Designing a minibinder against Clostridium RimI

The target is the ribosomal protein S18 acetylase RimI from Clostridium.

Target sequence: MLSFSVINQDISISSIVKEDILKVQKWIEKQNHYLDESFYVNSLDVNEFIKRFIEYYVCEDEIFLKIVRDGNIIGIIKGRVEKKEEMELFIWFFMVDCDLRNKGIGKRVLNIIADHCTKSIGVNVLAAGVCSSNLKAIKFWEENNFKKVRVTKNFFDNINKDLIVYRRIL

Starting binder sequence: NALMIKFVYEVVEEKTKEYLQQFVDRREEFLNAHPESGKGKKKAYDKFIDQQQDITRKMPNMFIRAKELIAELEREMAAAQ

Computed backbone of the complex, before any changes:
Amino acid sequence: MLSFSVINQDISISSIVKEDILKVQKWIEKQNHYLDESFYVNSLDVNEFIKRFIEYYVCEDEIFLKIVRDGNIIGIIKGRVEKKEEMELFIWFFMVDCDLRNKGIGKRVLNIIADHCTKSIGVNVLAAGVCSSNLKAIKFWEENNFKKVRVTKNFFDNINKDLIVYRRIL
Amino acid sequence: NALMIKFVYEVVEEKTKEYLQQFVDRREEFLNAHPESGKGKKKAYDKFIDQQQDITRKMPNMFIRAKELIAELEREMAAAQ
Repeated sequence: MLSFSVINQDISISSIVKEDILKVQKWIEKQNHYLDESFYVNSLDVNEFIKRFIEYYVCEDEIFLKIVRDGNIIGIIKGRVEKKEEMELFIWFFMVDCDLRNKGIGKRVLNIIADHCTKSIGVNVLAAGVCSSNLKAIKFWEENNFKKVRVTKNFFDNINKDLIVYRRIL
Repeated sequence: NALMIKFVYEVVEEKTKEYLQQFVDRREEFLNAHPESGKGKKKAYDKFIDQQQDITRKMPNMFIRAKELIAELEREMAAAQ
């Protein structure tokens, strides 16, 4: 597991701890009841969340973050740090509270992550993977200076959808 | 916590398959790039194997951390009785 903590004004982004599990489970259940409004990625069910926490705990290169504003969880980020030509953070899960979508929170969070990556953890590249059918997520990444760098055909075998990989040099 | 222990085994299986598939994919790329045979290919293959340390280190470390997590969950279950 790779720990991460940053505070910017009213937003705190920090690694999920074991004591957060029940609170995050309840938050995810709330988001799942309003699934049709997910903006950035598909929703994460409760069992999948528990598995992704276990993945974070047992794997040395995984990050798993809560986004907190005014004491309330408003989002979740899951990613992996890889050493390629440069140190890269690949974001494969990014969700913001359905009540707060389209209020610029996603962009604020991403800017906080980008700043912390360059200043504190030596990450020089952000990357994100998005399903080719998720037009809202595609728009979000492109509006935030991510550029398409790869398409993997039929990556999602059960739905014949492609994976689009975006990358932003910090 | 019994459900979480089940999930630990499932996650370890998922990641093990993922790491092994990464090695298979990298080996196929190496073989496609080195269709020749002989002493030069053998030396390049030995170097290729050495470069897979990210996979060969990550799996044992994952098993160690998974064992630690299971032990912690078992202790919590025993303390709750």

All structures and binding outcomes here are predictions from modeled complexes, not measurements.

Q: What does isoleucine do in place of Leu69, on the binder's second helix?

A: The substitution is predicted to be neutral. Leucine lies against the target's Ile54 and Tyr57, while isoleucine reaches only Tyr57. Its contact with Ile54 appears dispensable, but with no gain the starting design stays.

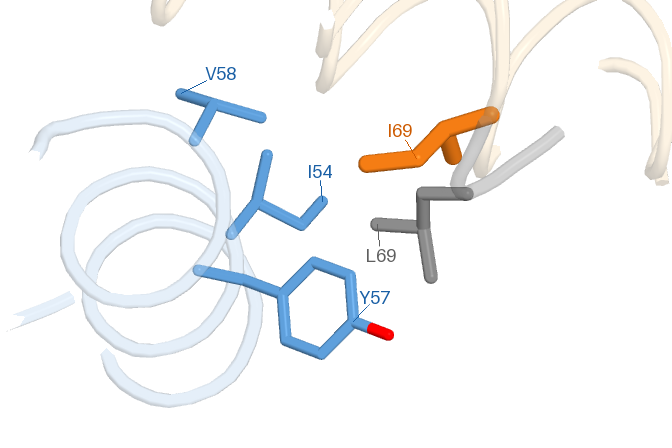
Isoleucine replaces binder Leu69 near Ile54, Tyr57 and Val58, with the old side chain gray, the new one orange and target residues blue. Only one of the repeated predictions is pictured each time, with dashes for its possible hydrogen bonds; a bond that most other predictions lack is treated as absent in the text.

Q: How does alanine fare in place of Val11, on the binder's first helix?

A: The calculation strongly disfavors it. Valine nestles among the target's Lys51, Ile54 and Glu55, and alanine keeps only Glu55. Nearby, the salt bridges from binder Glu14 to target Arg52 and binder Lys15 to target Glu55 disappear. A lone methyl group probably leaves this space underfilled.

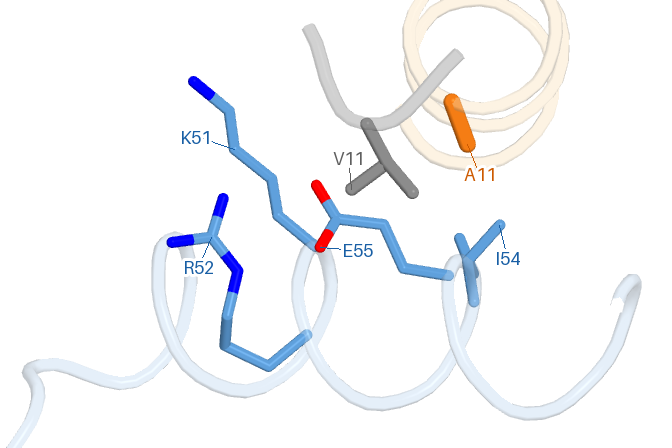
Alanine replaces binder Val11 beside target Lys51, Arg52, Ile54 and Glu55.

Q: What about leucine in place of the binder's Phe7, a turn earlier?

A: Predicted affinity hardly moves, and phenylalanine stays. The ring touches the target's Asn47, Ile50 and Lys51. Leucine keeps the last two, and binder Met4 picks up target Phe53 and Ile54. An aromatic ring seems optional here.

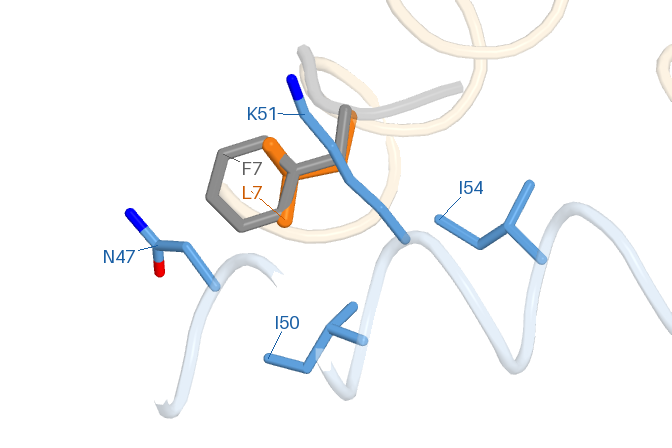
Leucine replaces binder Phe7 near target Asn47, Ile50, Lys51 and Ile54.

Q: What happens with alanine in place of Asn61, on the binder's second helix?

A: It is predicted to be harmless, though no improvement, so it is not kept. Asparagine donates a hydrogen bond to the target's Glu60, whereas alanine only grazes Val58 and Glu60. That bond apparently adds little, perhaps because water can satisfy the same groups.

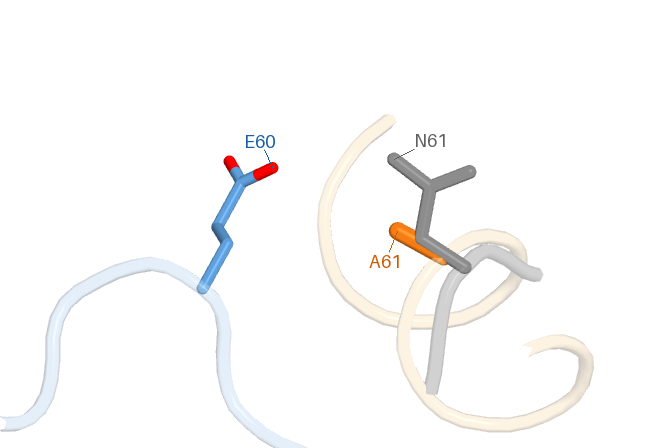
Alanine replaces binder Asn61 next to target Glu60.

Q: How does leucine do in place of the binder's Val11?

A: This design scores below the starting one. Leucine still meets the target's Ile54 and Glu55 but loses Lys51, and the salt bridges from binder Glu10 and Glu14 to target Lys51 and Arg52 break. With both a smaller and a larger side chain disfavored, the site seems to suit valine's size and shape.

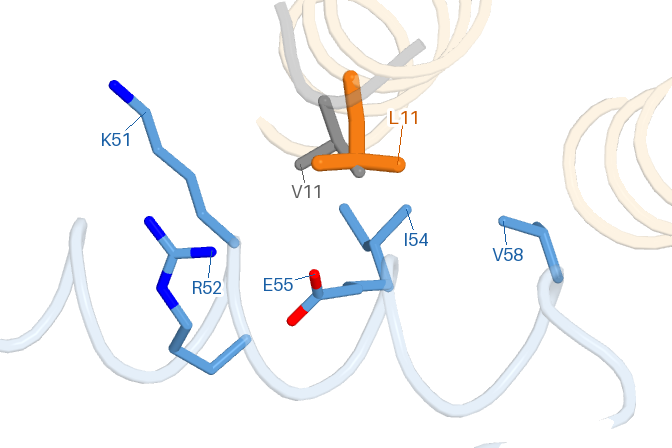
Leucine replaces binder Val11 among target Lys51, Arg52, Ile54, Glu55 and Val58.

Q: What does glutamate do in place of Arg27, on the binder's first helix?

A: Predicted affinity rises, making this the best design so far and the base for what follows. Neither side chain touches the target steadily, so local contacts do not explain the gain. Elsewhere, binder Glu18 forms a salt bridge with target Arg80, and binder Lys58 and Met62 gain contact with target Asp61 and Cys59. The charge reversal may subtly shift how the helices sit.

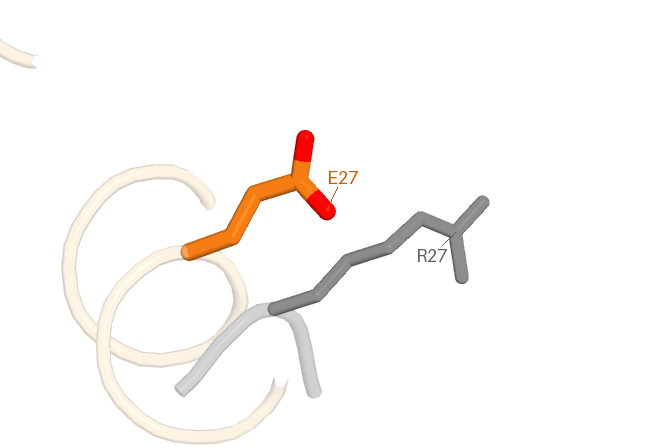
Glutamate replaces binder Arg27, with no target residue close enough to draw.

Q: What comes of glutamine in place of the binder's Phe7?

A: The substitution is predicted to be deleterious. Glutamine hydrogen-bonds to the backbone of target Asn47 and still touches Ile50, but gives up the ring's contact with Lys51. Since leucine is tolerated here, the likely problem is the loss of nonpolar surface, which the hydrogen bond does not repay.

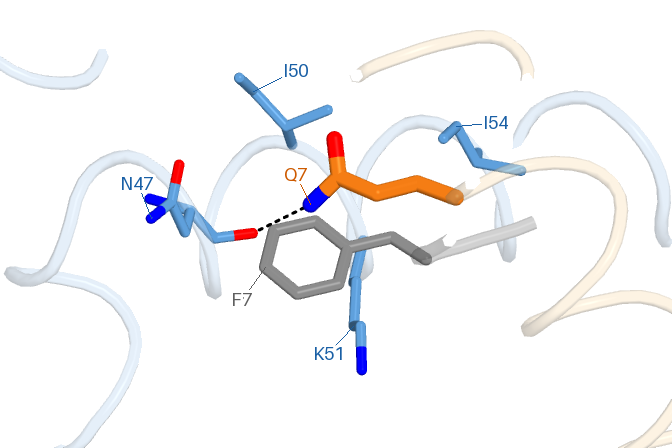
Glutamine replaces binder Phe7 near target Asn47, Ile50, Lys51 and Ile54.

Q: How does tyrosine fare in place of Lys15, on the binder's first helix?

A: Predicted affinity falls sharply. Lysine lies along the target's Glu55 and Cys59 and forms salt bridges with Glu55 and Glu62, despite the like charge of target Arg80 nearby. Tyrosine still touches Glu55 and Cys59 but can make neither bridge, and binder Glu18 loses its link to Arg80. This acidic patch appears to want a positive partner.

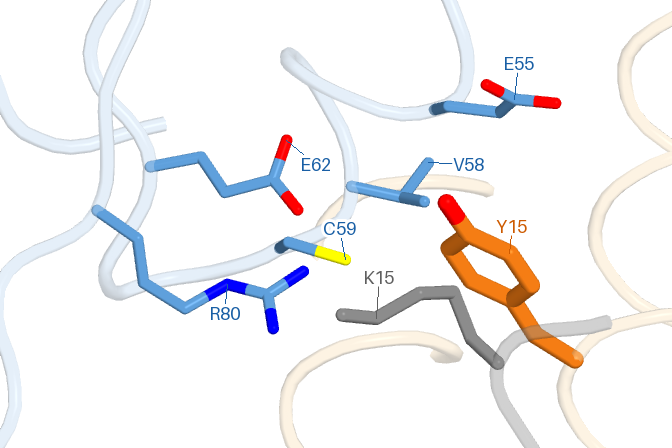
Tyrosine replaces binder Lys15 among target Glu55, Val58, Cys59, Glu62 and Arg80.

Q: What about glycine in place of Glu72, on the binder's second helix?

A: The calculation disfavors it. Glutamate forms a salt bridge with the target's Lys18, while glycine makes no lasting contact. Glycine also tends to destabilize helices, so the cost could come from the lost bridge, a looser helix or both.

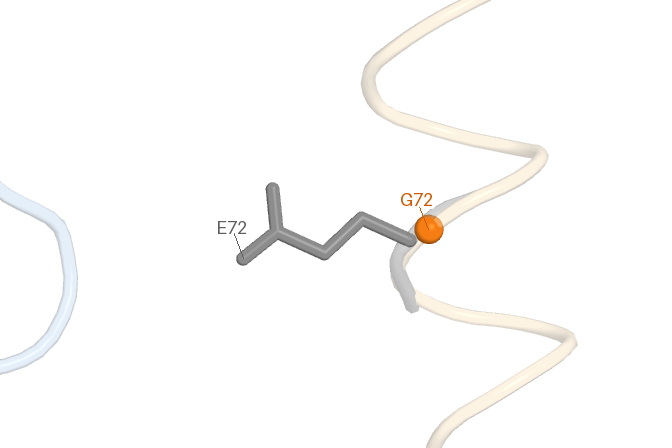
Glycine replaces binder Glu72, with the old binder laid onto the new pose and no target residue close enough to draw.

Q: What happens with leucine in place of Val8, on the binder's first helix?

A: It scores below the best design so far. Both side chains rest against the target's Ile54, but with leucine, binder Glu14 and Lys15 lose their salt bridges to target Arg52 and Glu55. The extra bulk may nudge the helix out of position without reaching any new partner.

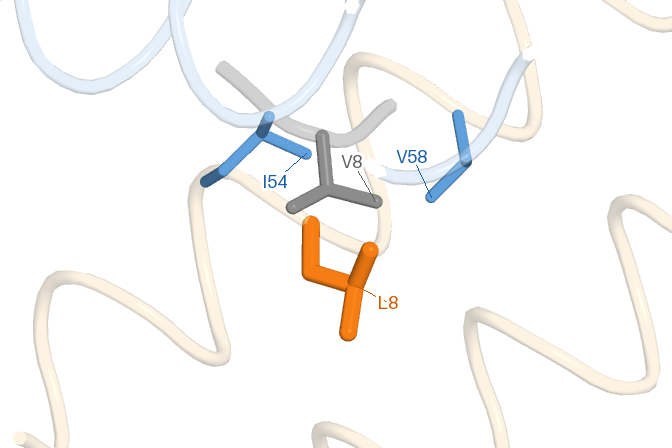
Leucine replaces binder Val8 beside target Ile54 and Val58.

Q: How does glutamate do in place of the binder's Phe7?

A: This is predicted to be harmful. Glutamate touches the target's Ile50 and Lys51 but loses Asn47, and it forms no salt bridge with the lysine. Leucine reaches the same two residues at no predicted cost, which suggests that a nonpolar side chain matters more here than a complementary charge.

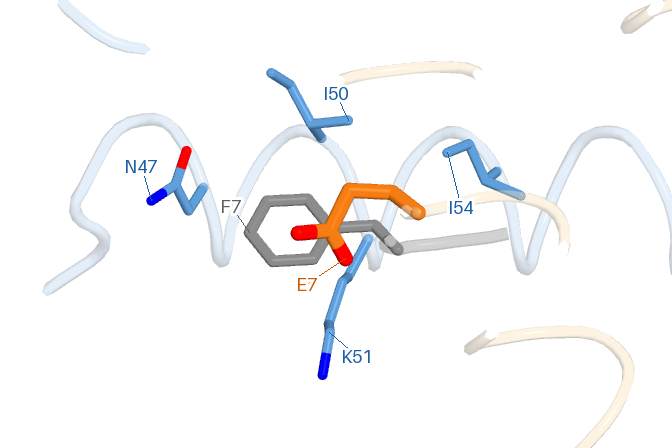
Glutamate replaces binder Phe7 near target Asn47, Ile50, Lys51 and Ile54.

Q: What does tryptophan do in place of Tyr19, on the binder's first helix?

A: Predicted affinity falls. Tyrosine only brushes the target's Cys59 and Asp61. Tryptophan makes fuller contact with Cys59, but binder Met62 loses its own contact with that residue. The larger ring may simply crowd out a useful neighbor.

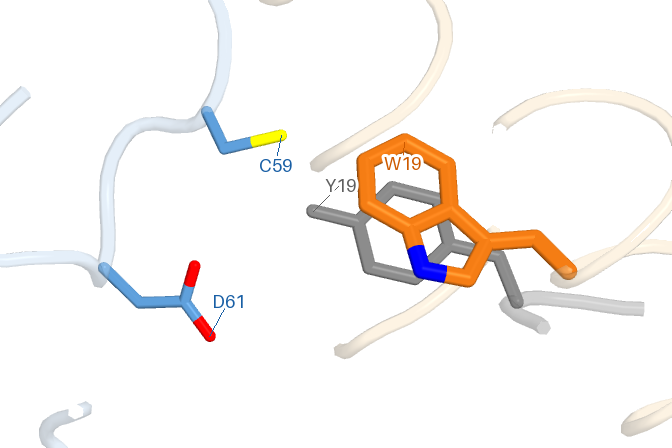
Tryptophan replaces binder Tyr19 near target Cys59 and Asp61.

Q: What comes of aspartate in place of Arg65, on the binder's second helix?

A: The design scores far below the best so far. Both residues touch the target's Val58, but across the interface binder Lys15 loses target Cys59 and its salt bridge to Glu62. Aspartate is short, is poor at forming helices and brings negative charge toward an acidic stretch of the target, any of which could contribute.

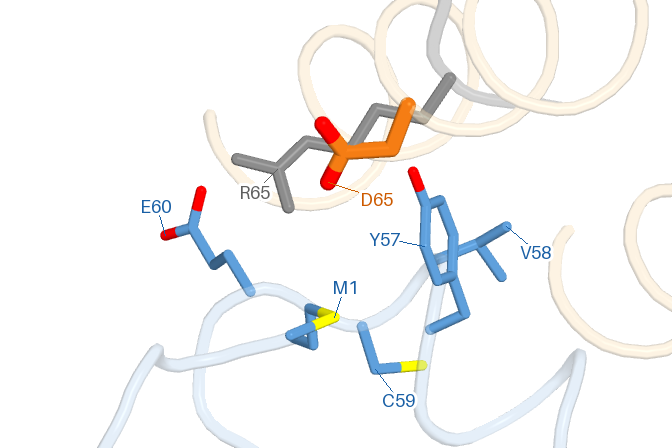
Aspartate replaces binder Arg65 near target Met1, Tyr57, Val58, Cys59 and Glu60.

Q: How does lysine fare in place of Pro60, on the binder's second helix?

A: The calculation favors it, and it joins Glu27 in the new best design so far. Neither residue has a steady target contact. Proline lacks the backbone hydrogen that a helix needs for bonding, so replacing it plausibly makes this helix more regular. The interface shifts too: binder Lys15 leaves target Glu55 and settles against Glu62, while binder Glu18 draws closer to target Arg80.

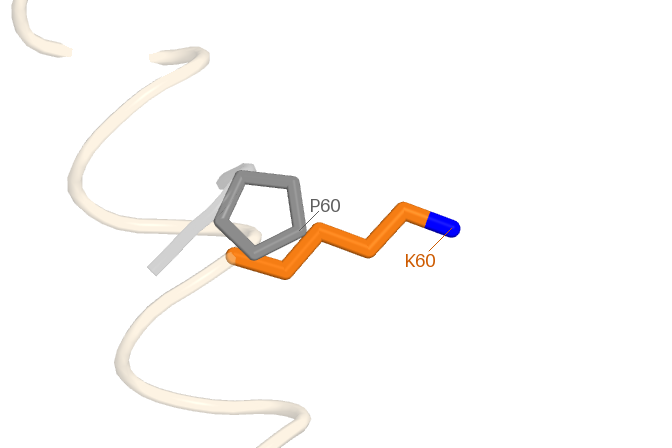
Lysine replaces binder Pro60, with no target residue close enough to draw.

Q: What about glutamate in place of Lys67, also on the binder's second helix?

A: It is predicted to be deleterious. Neither side chain engages the target steadily, so the cause is unclear. Far from the substitution, binder Arg26 and Lys47 lose contact with the target's Lys84 and Glu85. Compared with position 27, this shows that similar charge reversals away from the interface can have opposite predicted effects.

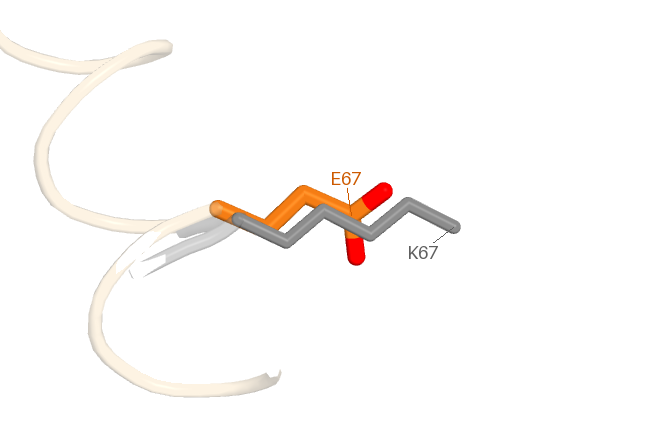
Glutamate replaces binder Lys67, with no target residue close enough to draw.

Q: What happens with phenylalanine in place of Lys58, on the binder's second helix?

A: The calculation disfavors it heavily. Lysine lies against Glu60 and Asp61 in a target loop, and phenylalanine touches the same pair. The partners are unchanged, but an uncharged ring now faces two carboxylates, probably a much poorer match than a flexible, positive side chain.

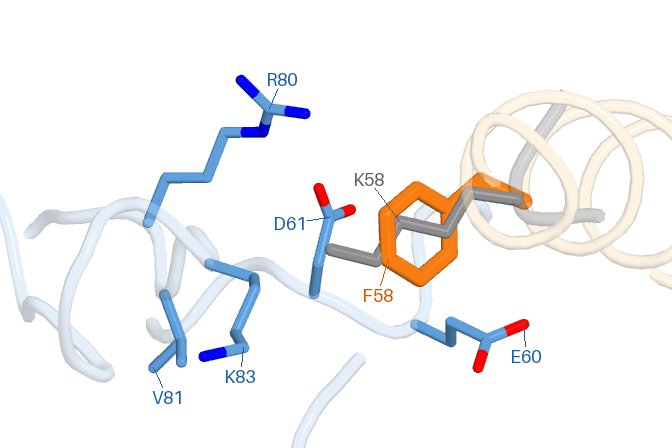
Phenylalanine replaces binder Lys58 near target Glu60, Asp61, Arg80, Val81 and Lys83.

Q: How does tyrosine do in place of Lys15, now that the binder carries Lys60?

A: Predicted affinity again drops steeply. In this background, lysine touches the target's Cys59 and forms a salt bridge with Glu62. Tyrosine keeps Cys59 and hydrogen-bonds to target Glu55 and Arg80, yet the Glu62 bridge is gone, as is the one from binder Glu14 to target Arg52. Hydrogen bonds appear to be a poor exchange for the charge.

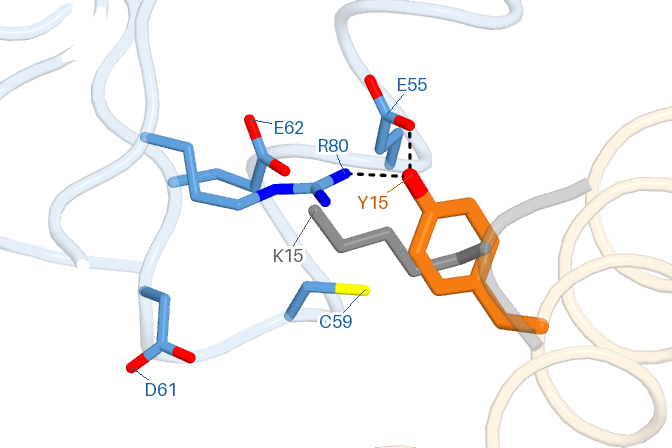
Tyrosine replaces binder Lys15 among target Glu55, Cys59, Asp61, Glu62 and Arg80.

Q: What does tyrosine do in place of Arg57, on the binder's second helix?

A: This design scores below the best so far. Arginine forms a salt bridge with the target's Glu60, which tyrosine scarcely reaches. Set beside the neutral result at binder Asn61, this suggests that Glu60 is better served by a charge than by a plain hydrogen bond.

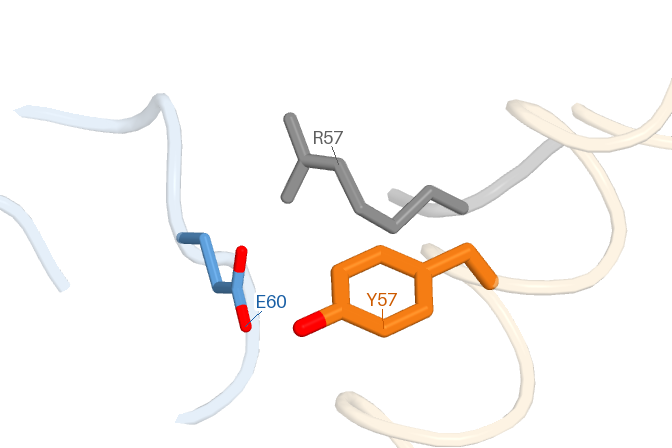
Tyrosine replaces binder Arg57 next to target Glu60.

The best design overall carries glutamate in place of Arg27 and lysine in place of Pro60. It scores far above the start, and its interface is modeled with confidence.

Final binder sequence: NALMIKFVYEVVEEKTKEYLQQFVDREEEFLNAHPESGKGKKKAYDKFIDQQQDITRKMKNMFIRAKELIAELEREMAAAQ

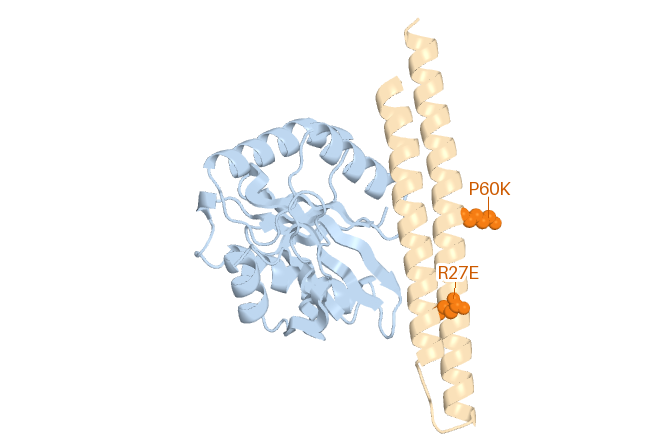
The final complex shows the target in pale blue and the binder in pale orange, with the side chains that differ from the start as orange spheres.

Against this target, the predictions favor a closely fitted nonpolar patch facing the helix that bears Ile50, Ile54 and Val58. Binder position 7 needs a hydrophobic side chain, with phenylalanine and leucine both serving. Positions 8 and 11 prefer valine to the alternatives tried, while position 69 accepts leucine or isoleucine.

Next to that patch, the predictions favor positive charge toward the target's acidic run of Glu60, Asp61 and Glu62, supplied by binder Lys15, Arg57 and Lys58. Arg65, against target Val58, is also worth keeping, whereas Asn61 appears expendable. In the final model, binder Glu10, Glu14 and Glu18 pair with target Lys51, Arg52 and Arg80, and further contacts extend to target Glu82 through Glu85, though none of these binder residues is varied directly.

The calculations argue against aromatic rings at binder positions 15, 57 and 58, polar side chains at 7, extra bulk at 8, 11 and 19, alanine at 11, acids at 65 and 67, and glycine at 72. Both predicted gains come from positions with no steady target contact, so the predictions favor preserving the contact residues while refining the helices that hold them.